Mutating a nanobody against Acidocella single-stranded DNA-binding protein

The nanobody covers a patch of strands and loops on the single-stranded DNA-binding protein of Acidocella. This surface is rich in arginine and lysine, offers a few hydrophobic side chains and includes the C-terminal tail. Every structure and binding effect described here is computed, not measured.

Target sequence: MADINQVELMGRLGSDAEIRTTQSGRDVASFSIATDTGWYDKDKGEWRKNLHWHKIVTFQPGLIGVLRDKGKKGVRVIVNGELSYRAWRKDGETTDRSEAEIIVGNDGGINFIDRDRAEPA

Starting nanobody: QVQLVESGGGPVEAGGSLRLSCAASGRLFSDDFMAWFRQAPGKEREFLSVLPLSETKASIADSVKGRFTMSRDPAKITVYLQMNGLKPEDTAVYYCAAGWWPDDYDYVKRSDVDDWGQGTQVTVSS

Backbone model:
């Protein structure tokens, strides 16, 4: 019986998606999205932000193609993927660092949310 | 793509007041911002104020705080810059801007701006 590892996020790209080729010759796309799960504070009349950044990575050629075209700063997406951790070590440190990533594979997806149009006459 | 049309610039005597307007058309999210910048001759564009479209309280740069205020028409996507106590040093082209950044909107870098207006000239005579 397989375990469950599923993450769903909705947020906006902080910069254009980056596409590069790994040493093995596979293409990979990556980007970061910001999520704000805040709320409106009625007492203060202001939005209270709860902001987090998430790194999204995909090796799926179809998604890479879409991201090359549509993966621009400020675009809003729904991401379905798998939580993964990369270990790395900063020069001069004796302990590993761990960075979370969301890997979008065959069972996941990236869905683009269209912006609303300002109403024309 | 967002089109921004500024109006309300022109000549004014020192100590006077002007109100600039910027009307936006095109596609925006409610958490996009609109902002005002200015560019004096021979200088770089300077941030003045920013207002997220979901809010009514603007942030104003310290250099003009107390003299300039930013507001929005609640019925449409139009922002205003009310400029009081104008000085010859305020002479510049004033630009409307739109964009998005997820951090708190108390300051906007030029690199955060996605769309600029054409600019409107303000000239303050002594």
């Amino acid at each position: 019986m397989a375990d469950i590892n599923q993450v769903e996020l909705m947020g906006r790209l902080g910069s254009d998606a980056e596409i590069r080729t790994t040493q093995s010759g596979r293409d990979v796309a990556s980007f970061s999205i910001a999520t704000d799960t805040g709320w409106y504070d009625k007492d203060k009349g202001e939005w209270r932000k709860n902001l987090h950044w998430h790194k999204i990575v995909t090796f799926q050629p179809g998604l890479i193609g879409v991201l090359r075209d549509k993966g621009k700063k400020g675009v809003r997406v729904i991401v379905n993927g798998e939580l993964s951790y990369r270990a790395w070590r900063k020069d001069g440190e004796t302990t590993d660092r761990s960075e979370a990533e969301i890997i979008v594979g065959n069972d996941g997806g990236i869905n683009f949310i269209d912006r609303d149009r300002a109403e024309p006459a | 793509q967002v089109q921004l049309v500024e109006s309300g610039g022109g000549p004014v005597e020192a100590g006077g007041s002007l109100r600039l307007s910027c009307a936006a058309s095109g596609r925006l999210f409610s958490d996009d911002f609109m902002a005002w910048f200015r560019q004096a001759p021979g200088k770089e564009r300077e941030f003045l104020s920013v207002l997220p479209l979901s809010e009514t309280k603007a942030s104003i740069a310290d250099s003009v705080k107390g003299r300039f205020t930013m507001s929005r028409d609640p019925a449409k996507i139009t922002v205003y810059l009310q400029m009081n106590g104008l000085k010859p040093e305020d002479t510049a082209v004033y630009y409307c801007a739109a964009g998005w950044w997820p951090d708190d909107y108390d300051y906007v870098k030029r690199s955060d701006v996605d769309d600029w207006g054409q600019g409107t000239q303000v000239t303050v005579s002594s």

Numbering runs sequentially along each chain. Each step mutates the reference, meaning the best nanobody so far.

1. What does p.Gly26Asn + p.Tyr105Ser do? Gly26 in CDR1 shares a backbone hydrogen bond with target Ala118, and Tyr105 in CDR3 grazes target Lys49. Result: The pair is expected to help and becomes the reference. Asn26 only brushes the tail and Ser105 has no lasting contact, but binder Val2 now meets target Arg115 and binder Asp104 pairs with target Lys49. The benefit may be indirect.

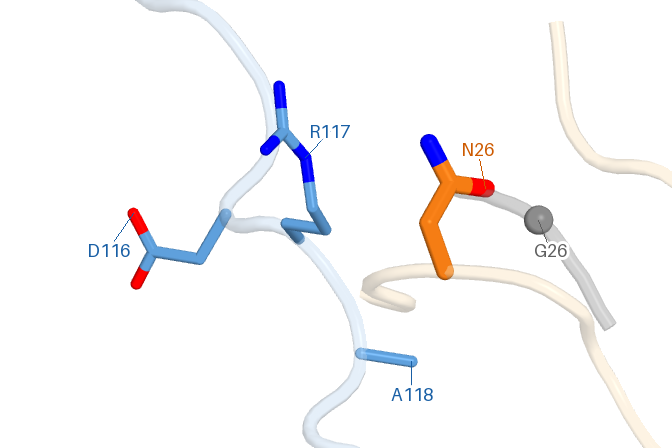
Binder p.Gly26Asn beside target Asp116, Arg117 and Ala118, with the old residue gray, the new orange and the target blue. In every panel, a dashed line is a polar contact in that particular model; some don't hold up in repeat predictions, and the text doesn't count them.

2. How does p.Arg27Lys + p.Pro102Ser fare? Arg27 in CDR1 bonds backbone to backbone with target Asp116. Pro102 in CDR3 hydrogen-bonds to target Lys49 and rests against target Trp53. Result: Binding is predicted to weaken sharply. No reliable complex emerges, possibly because CDR3 needs proline's rigid ring.

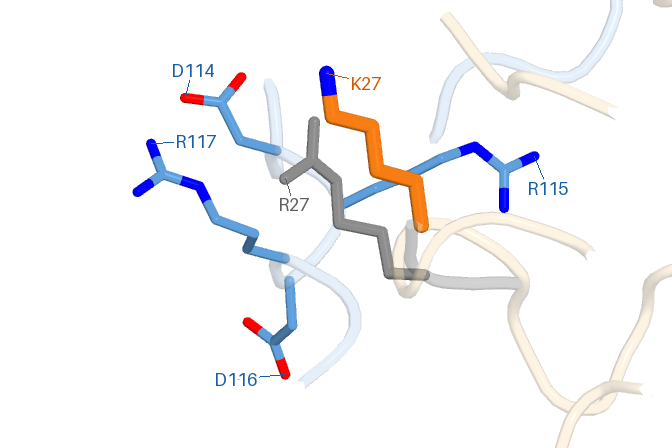
Binder p.Arg27Lys, overlaid on the reference pose, near target Arg115 and Asp116.

3. What follows from p.Phe29Trp + p.Thr56Ser? Phe29 in CDR1 lies against target Arg12, Arg76 and Arg115, while Thr56 in CDR2 skims target Tyr40 and Gly45. Result: The mutations are predicted to strengthen binding, and both are kept. Trp29 meets the same arginines, and Ser56 has no regular partner. The larger ring may stack better against their positive charges.

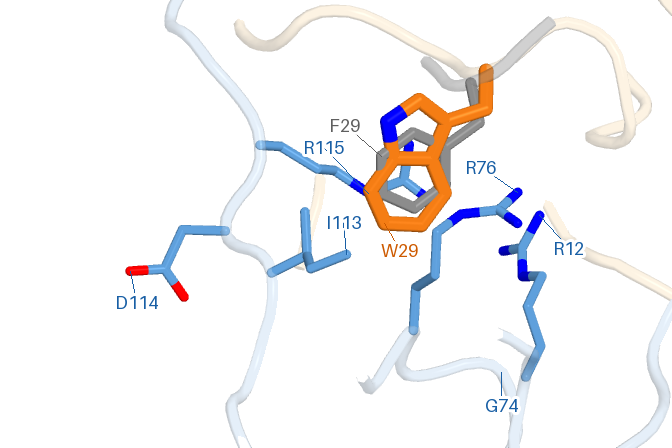
Binder p.Phe29Trp among target Arg12, Arg76 and Arg115.

4. What about p.Glu55Ser + p.Trp101Ser + p.Asp114Thr? Glu55 in CDR2 has no stable contact. In CDR3, Trp101 grazes target Lys49 and Asp114 forms a salt bridge with target Lys73. Result: All three enter the reference, as together they are expected to help. That bridge and binder Trp100's bond to target Lys73 disappear, but binder Ser111, Asp103 and Lys76 engage target Lys73, Lys49 and Ala121, respectively. CDR3 may settle more favorably.

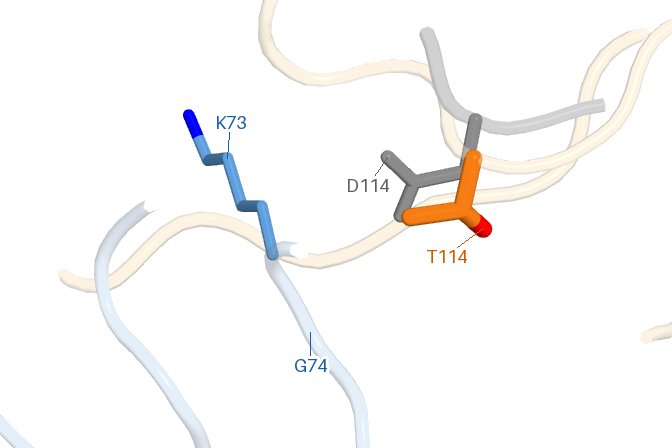
Binder p.Asp114Thr beside target Lys73 and Gly74.

5. What happens with p.Asn26Gly + p.Trp29Phe? Asn26 now leans on target Arg115, and Trp29 on the three target arginines. Result: This reversion is expected to hurt greatly. Phe29 still reaches the arginines, but binder Ser25 and Arg27 lose their backbone bonds to the tail, which may explain the cost.

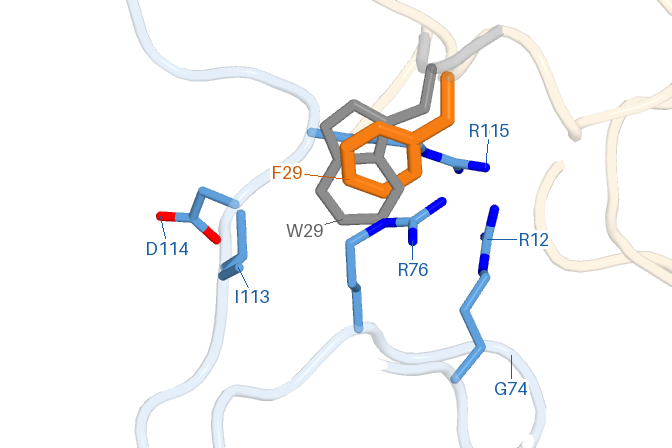
Binder p.Trp29Phe among target Arg12, Arg76 and Arg115.

6. And p.Asn26Gly + p.Trp29Phe + p.Thr114Asp? Alongside those two arginine-contacting residues, this replaces Thr114, which skims target Lys73 and Gly74. Result: Predicted binding is again much weaker. Binder Asp114 pairs with target Arg115 and Gly26 bonds to target Ala118, apparently without making up for the same lost tail bonds.

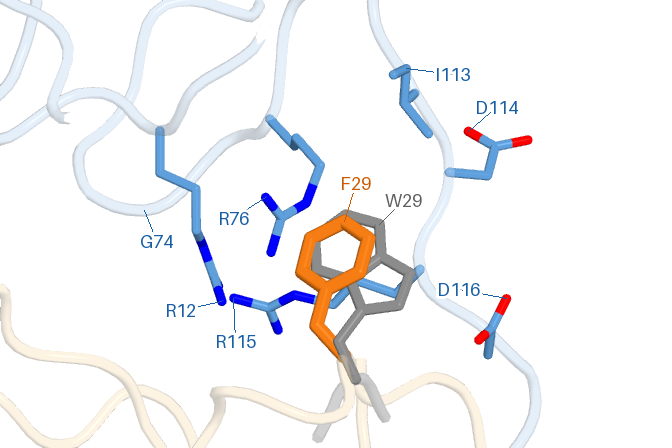
Binder p.Trp29Phe near target Arg12, Arg76, Asp114 and Arg115.

7. What comes of p.Leu28Arg + p.Ser101Pro? Leu28 in CDR1 lightly touches target Arg115, as Ser101 does target Lys49. Result: The pair is expected to hurt considerably. Arg28 sits near target Arg115, Pro101 has no lasting contact, and two backbone bonds to the tail vanish. Charge repulsion is a plausible contributor.

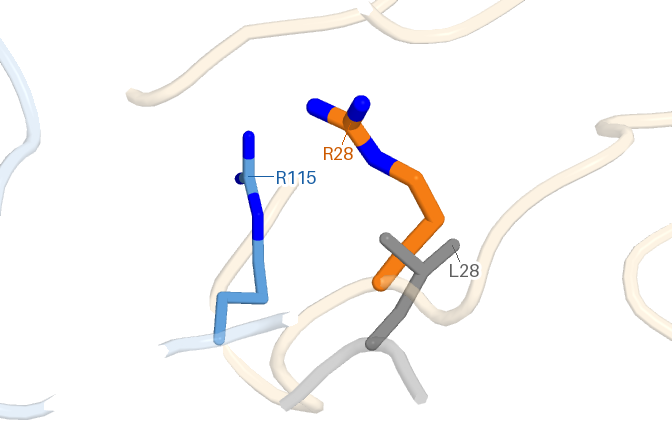
Binder p.Leu28Arg beside target Arg115.

8. How does p.Arg27Trp + p.Trp29Val compare? Arg27 makes backbone hydrogen bonds with target Arg115 and Asp116, and Trp29 covers the arginine cluster. Result: A large loss of binding is predicted, with no dependable pose. Valine probably cannot replace a broad aromatic face, though Trp27 may also interfere.

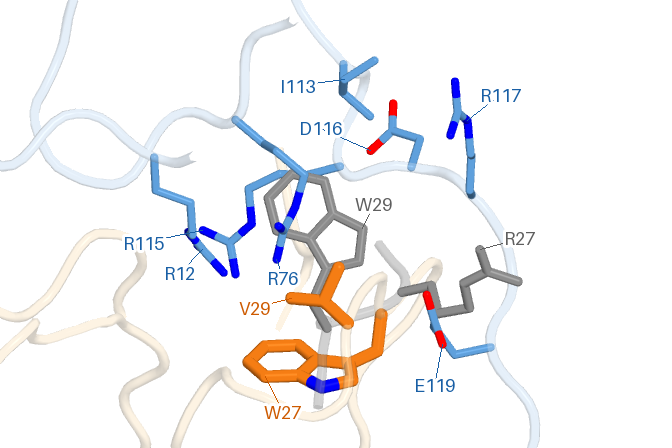
Binder p.Arg27Trp + p.Trp29Val near target Arg12, Arg76, Arg115 and Asp116.

9. What does p.Arg27Ser + p.Asp32Arg + p.Asp112Ser change? Arg27 holds the tail, Asp32 in CDR1 forms salt bridges with target Arg12 and Arg115, and Asp112 in CDR3 pairs with target Lys73. Result: The set is expected to hurt severely, leaving the nanobody's placement uncertain. Removing two acids, one for an arginine, likely suits this positive surface poorly.

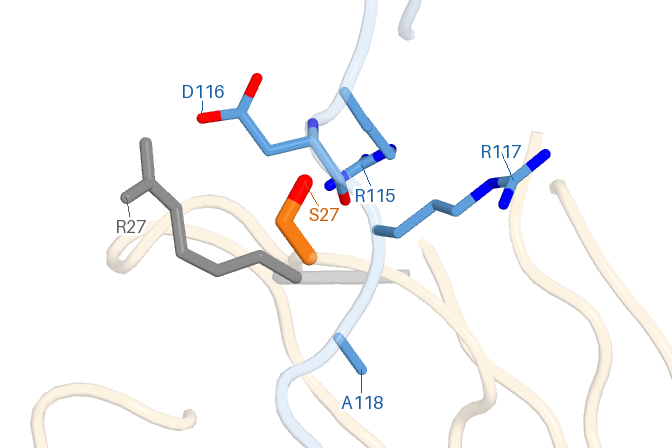
Binder p.Arg27Ser, overlaid on the reference pose, near target Arg115 and Asp116.

10. What is the effect of p.Leu28Trp + p.Asp112Trp? Leu28 grazes target Arg115, and Asp112 offsets the charge of target Lys73. Result: Binding is predicted to weaken greatly. Both tryptophans make only glancing contact, and binder Lys76 leaves target Ala121. The missing salt bridge may be responsible.

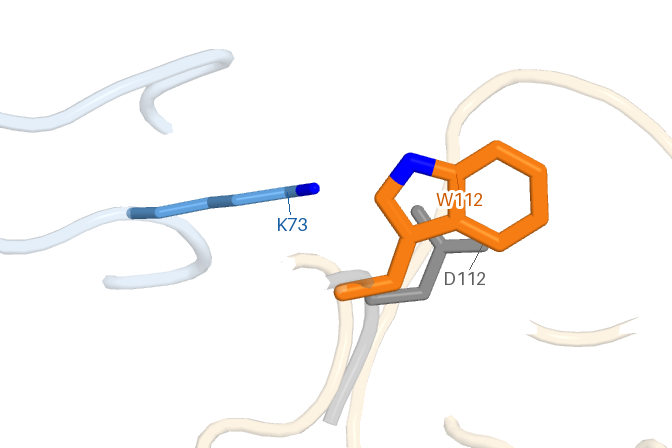
Binder p.Asp112Trp beside target Lys73.

11. Where does p.Trp100Gly + p.Asp103Asn lead? In CDR3, Trp100 nestles against target Arg12, Gly14, Ala34 and Gly74, while Asp103 has a backbone hydrogen bond with target Lys49. Result: These mutations are expected to hurt badly, and no trustworthy complex forms. Glycine presumably leaves the tryptophan's site empty.

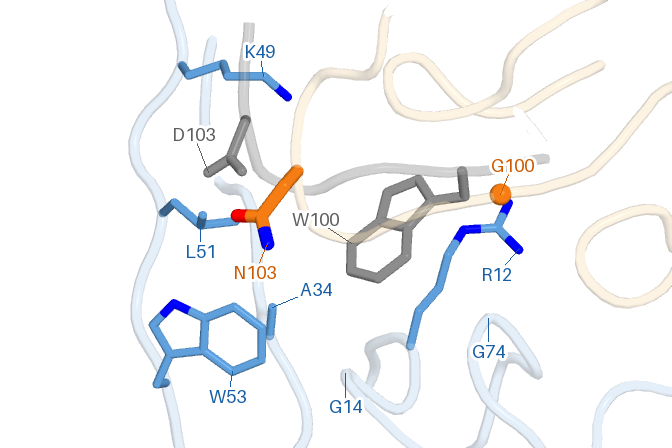
Binder p.Trp100Gly + p.Asp103Asn near target Arg12, Ala34, Lys49 and Gly74.

12. What does p.Asp31Asn + p.Ser101Arg bring? Asp31 in CDR1 forms salt bridges with target Arg12 and Arg76, and Ser101 brushes target Lys49. Result: Much weaker binding is predicted. Asn31 offers those arginines only hydrogen bonds, Arg101 finds no steady partner, and several tail contacts are lost. The negative charge at position 31 probably matters, though the added arginine could share the blame.

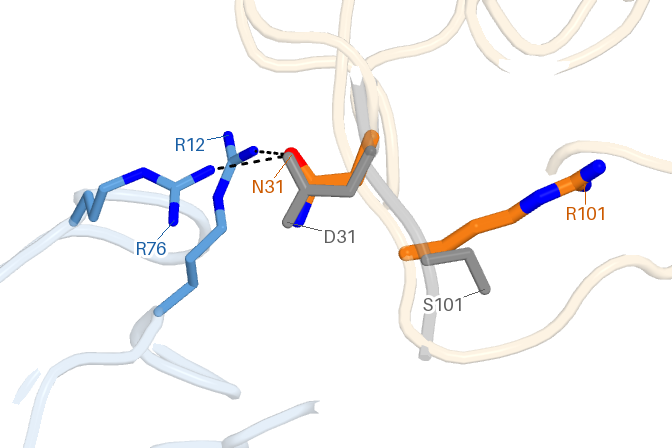
Binder p.Asp31Asn + p.Ser101Arg with target Arg12 and Arg76.

13. How about p.Arg27Lys + p.Asp103Ser? Arg27 has backbone bonds with target Arg115 and Asp116, and Asp103 with target Lys49. Result: Predicted binding is about unchanged, and the reference stays. Lys27 keeps the bond to target Asp116, while Ser103 merely skims target Lys49. Tolerance of lysine here points to p.Pro102Ser as the likelier problem in step 2.

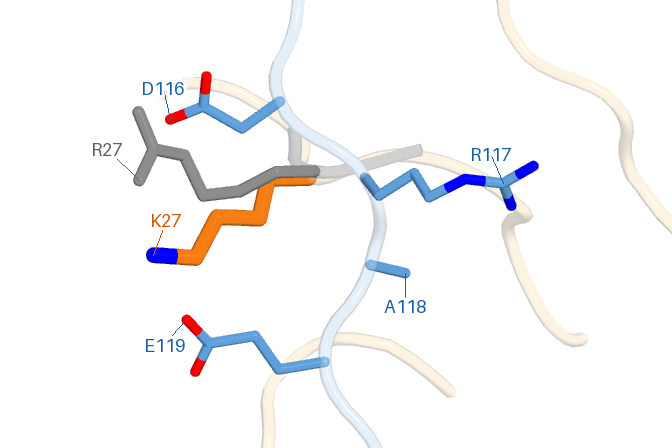
Binder p.Arg27Lys beside target Asp116 and Arg117.

14. What happens with p.Trp29Tyr + p.Asp103Ala? Trp29 rests on the target's arginine cluster, and Asp103 bonds to target Lys49. Result: The pair is predicted to weaken binding markedly. Tyr29 touches the same arginines, while Ala103 loses contact. The smaller ring may matter, since step 13 tolerates losing the bond at position 103, but the contacts do not settle the cause.

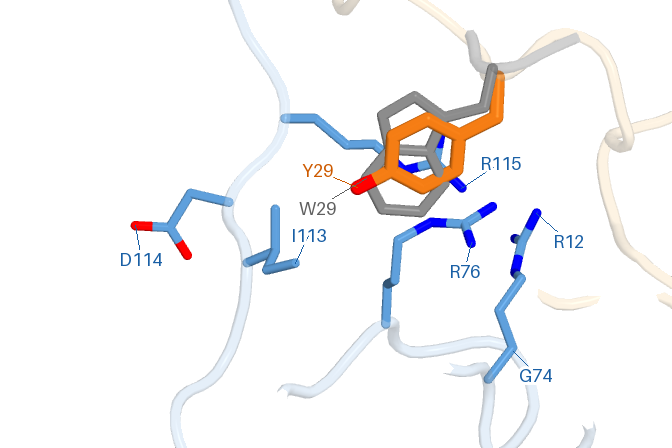
Binder p.Trp29Tyr among target Arg12, Arg76 and Arg115.

15. How does p.Trp29Phe + p.Ser55Glu + p.Ser111Asp fare? Trp29 covers the arginines, Ser55 has no regular partner, and Ser111 in CDR3 makes a backbone hydrogen bond with target Lys73. Result: The combination is expected to hurt. Phe29 retains the arginines and adds target Ile113, Glu55 stays unengaged, and binder positions 103 and 111 lose their bonds. Those losses or the smaller ring could be the reason.

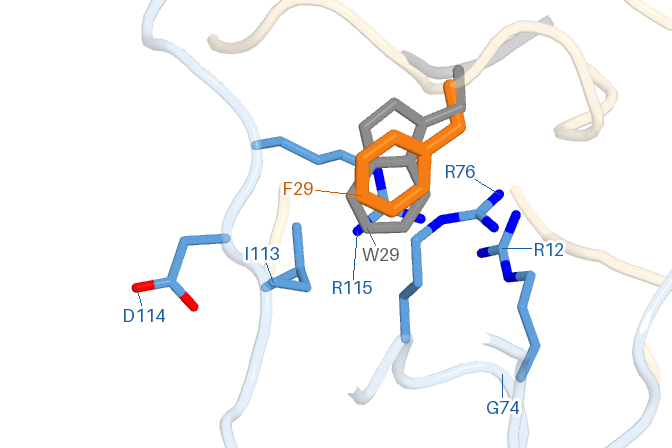
Binder p.Trp29Phe near target Arg12, Arg76, Ile113 and Arg115.

16. What follows from p.Asp32Asn + p.Pro102Val + p.Thr114Ser? Asp32 pairs with target Arg12 and Arg115, Pro102 meets target Lys49 and Trp53, and Thr114 grazes target Lys73 and Gly74. Result: Predicted binding falls steeply, and the pose is unresolved. Lost charge and a looser CDR3 are both plausible causes.

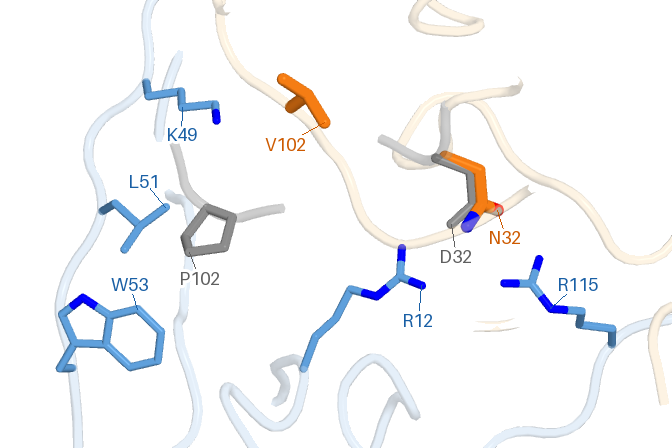
Binder p.Asp32Asn + p.Pro102Val, overlaid on the reference pose, near target Arg12, Trp53 and Arg115.

17. What does p.Trp100Glu + p.Pro102Phe do? Trp100 fills the site around target Gly14 and Ala34, and Pro102 sits against target Trp53. Result: The pair is expected to hurt greatly, with no reliable placement. Glutamate likely fits this largely nonpolar site poorly despite the positive surroundings, and phenylalanine may distort the loop.

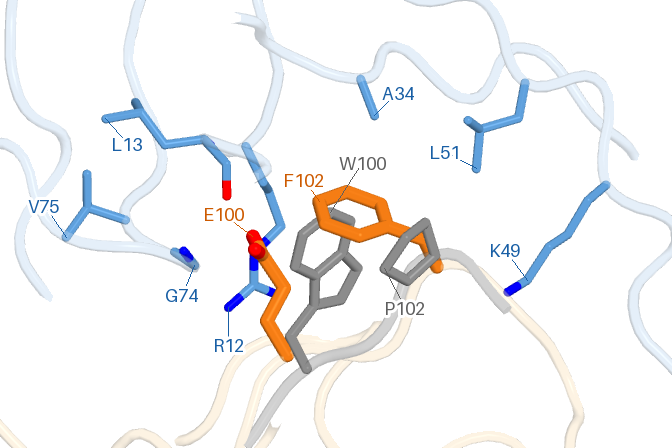
Binder p.Trp100Glu + p.Pro102Phe, overlaid on the reference pose, near target Arg12, Ala34 and Leu51.

The best design is the reference from step 4, predicted to bind far better than the start and modelled with a confident interface. It carries p.Gly26Asn + p.Phe29Trp + p.Glu55Ser + p.Thr56Ser + p.Trp101Ser + p.Tyr105Ser + p.Asp114Thr.

Final nanobody: QVQLVESGGGPVEAGGSLRLSCAASNRLWSDDFMAWFRQAPGKEREFLSVLPLSSSKASIADSVKGRFTMSRDPAKITVYLQMNGLKPEDTAVYYCAAGWSPDDSDYVKRSDVTDWGQGTQVTVSS

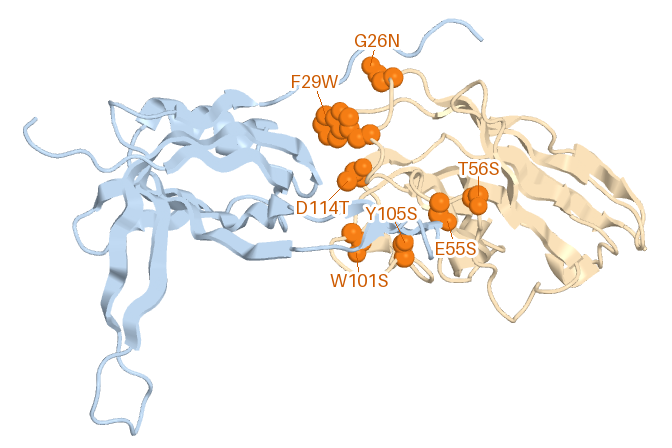
The whole final complex, with the target pale blue, the binder pale orange and the mutated side chains as orange spheres.

What does this target want from a binder? In CDR1, the predictions favor tryptophan at 29 and aspartates at 31 and 32, together engaging target Arg12, Arg76 and Arg115. They also favor backbone bonds from binder positions 25 and 27 to the tail, with asparagine at 26 and arginine or lysine at 27. In CDR3, they favor a large aromatic at 100, proline at 102 against target Trp53, and an acid at 112 facing target Lys73. Small polar residues suffice at binder positions 55, 56, 101, 105 and 114.

Because every step combines mutations, these individual preferences are inferences. The predictions argue against shrinking either interface tryptophan, replacing Pro102, removing the acids at 31, 32 or 112, or bringing extra positive charge to this already basic surface.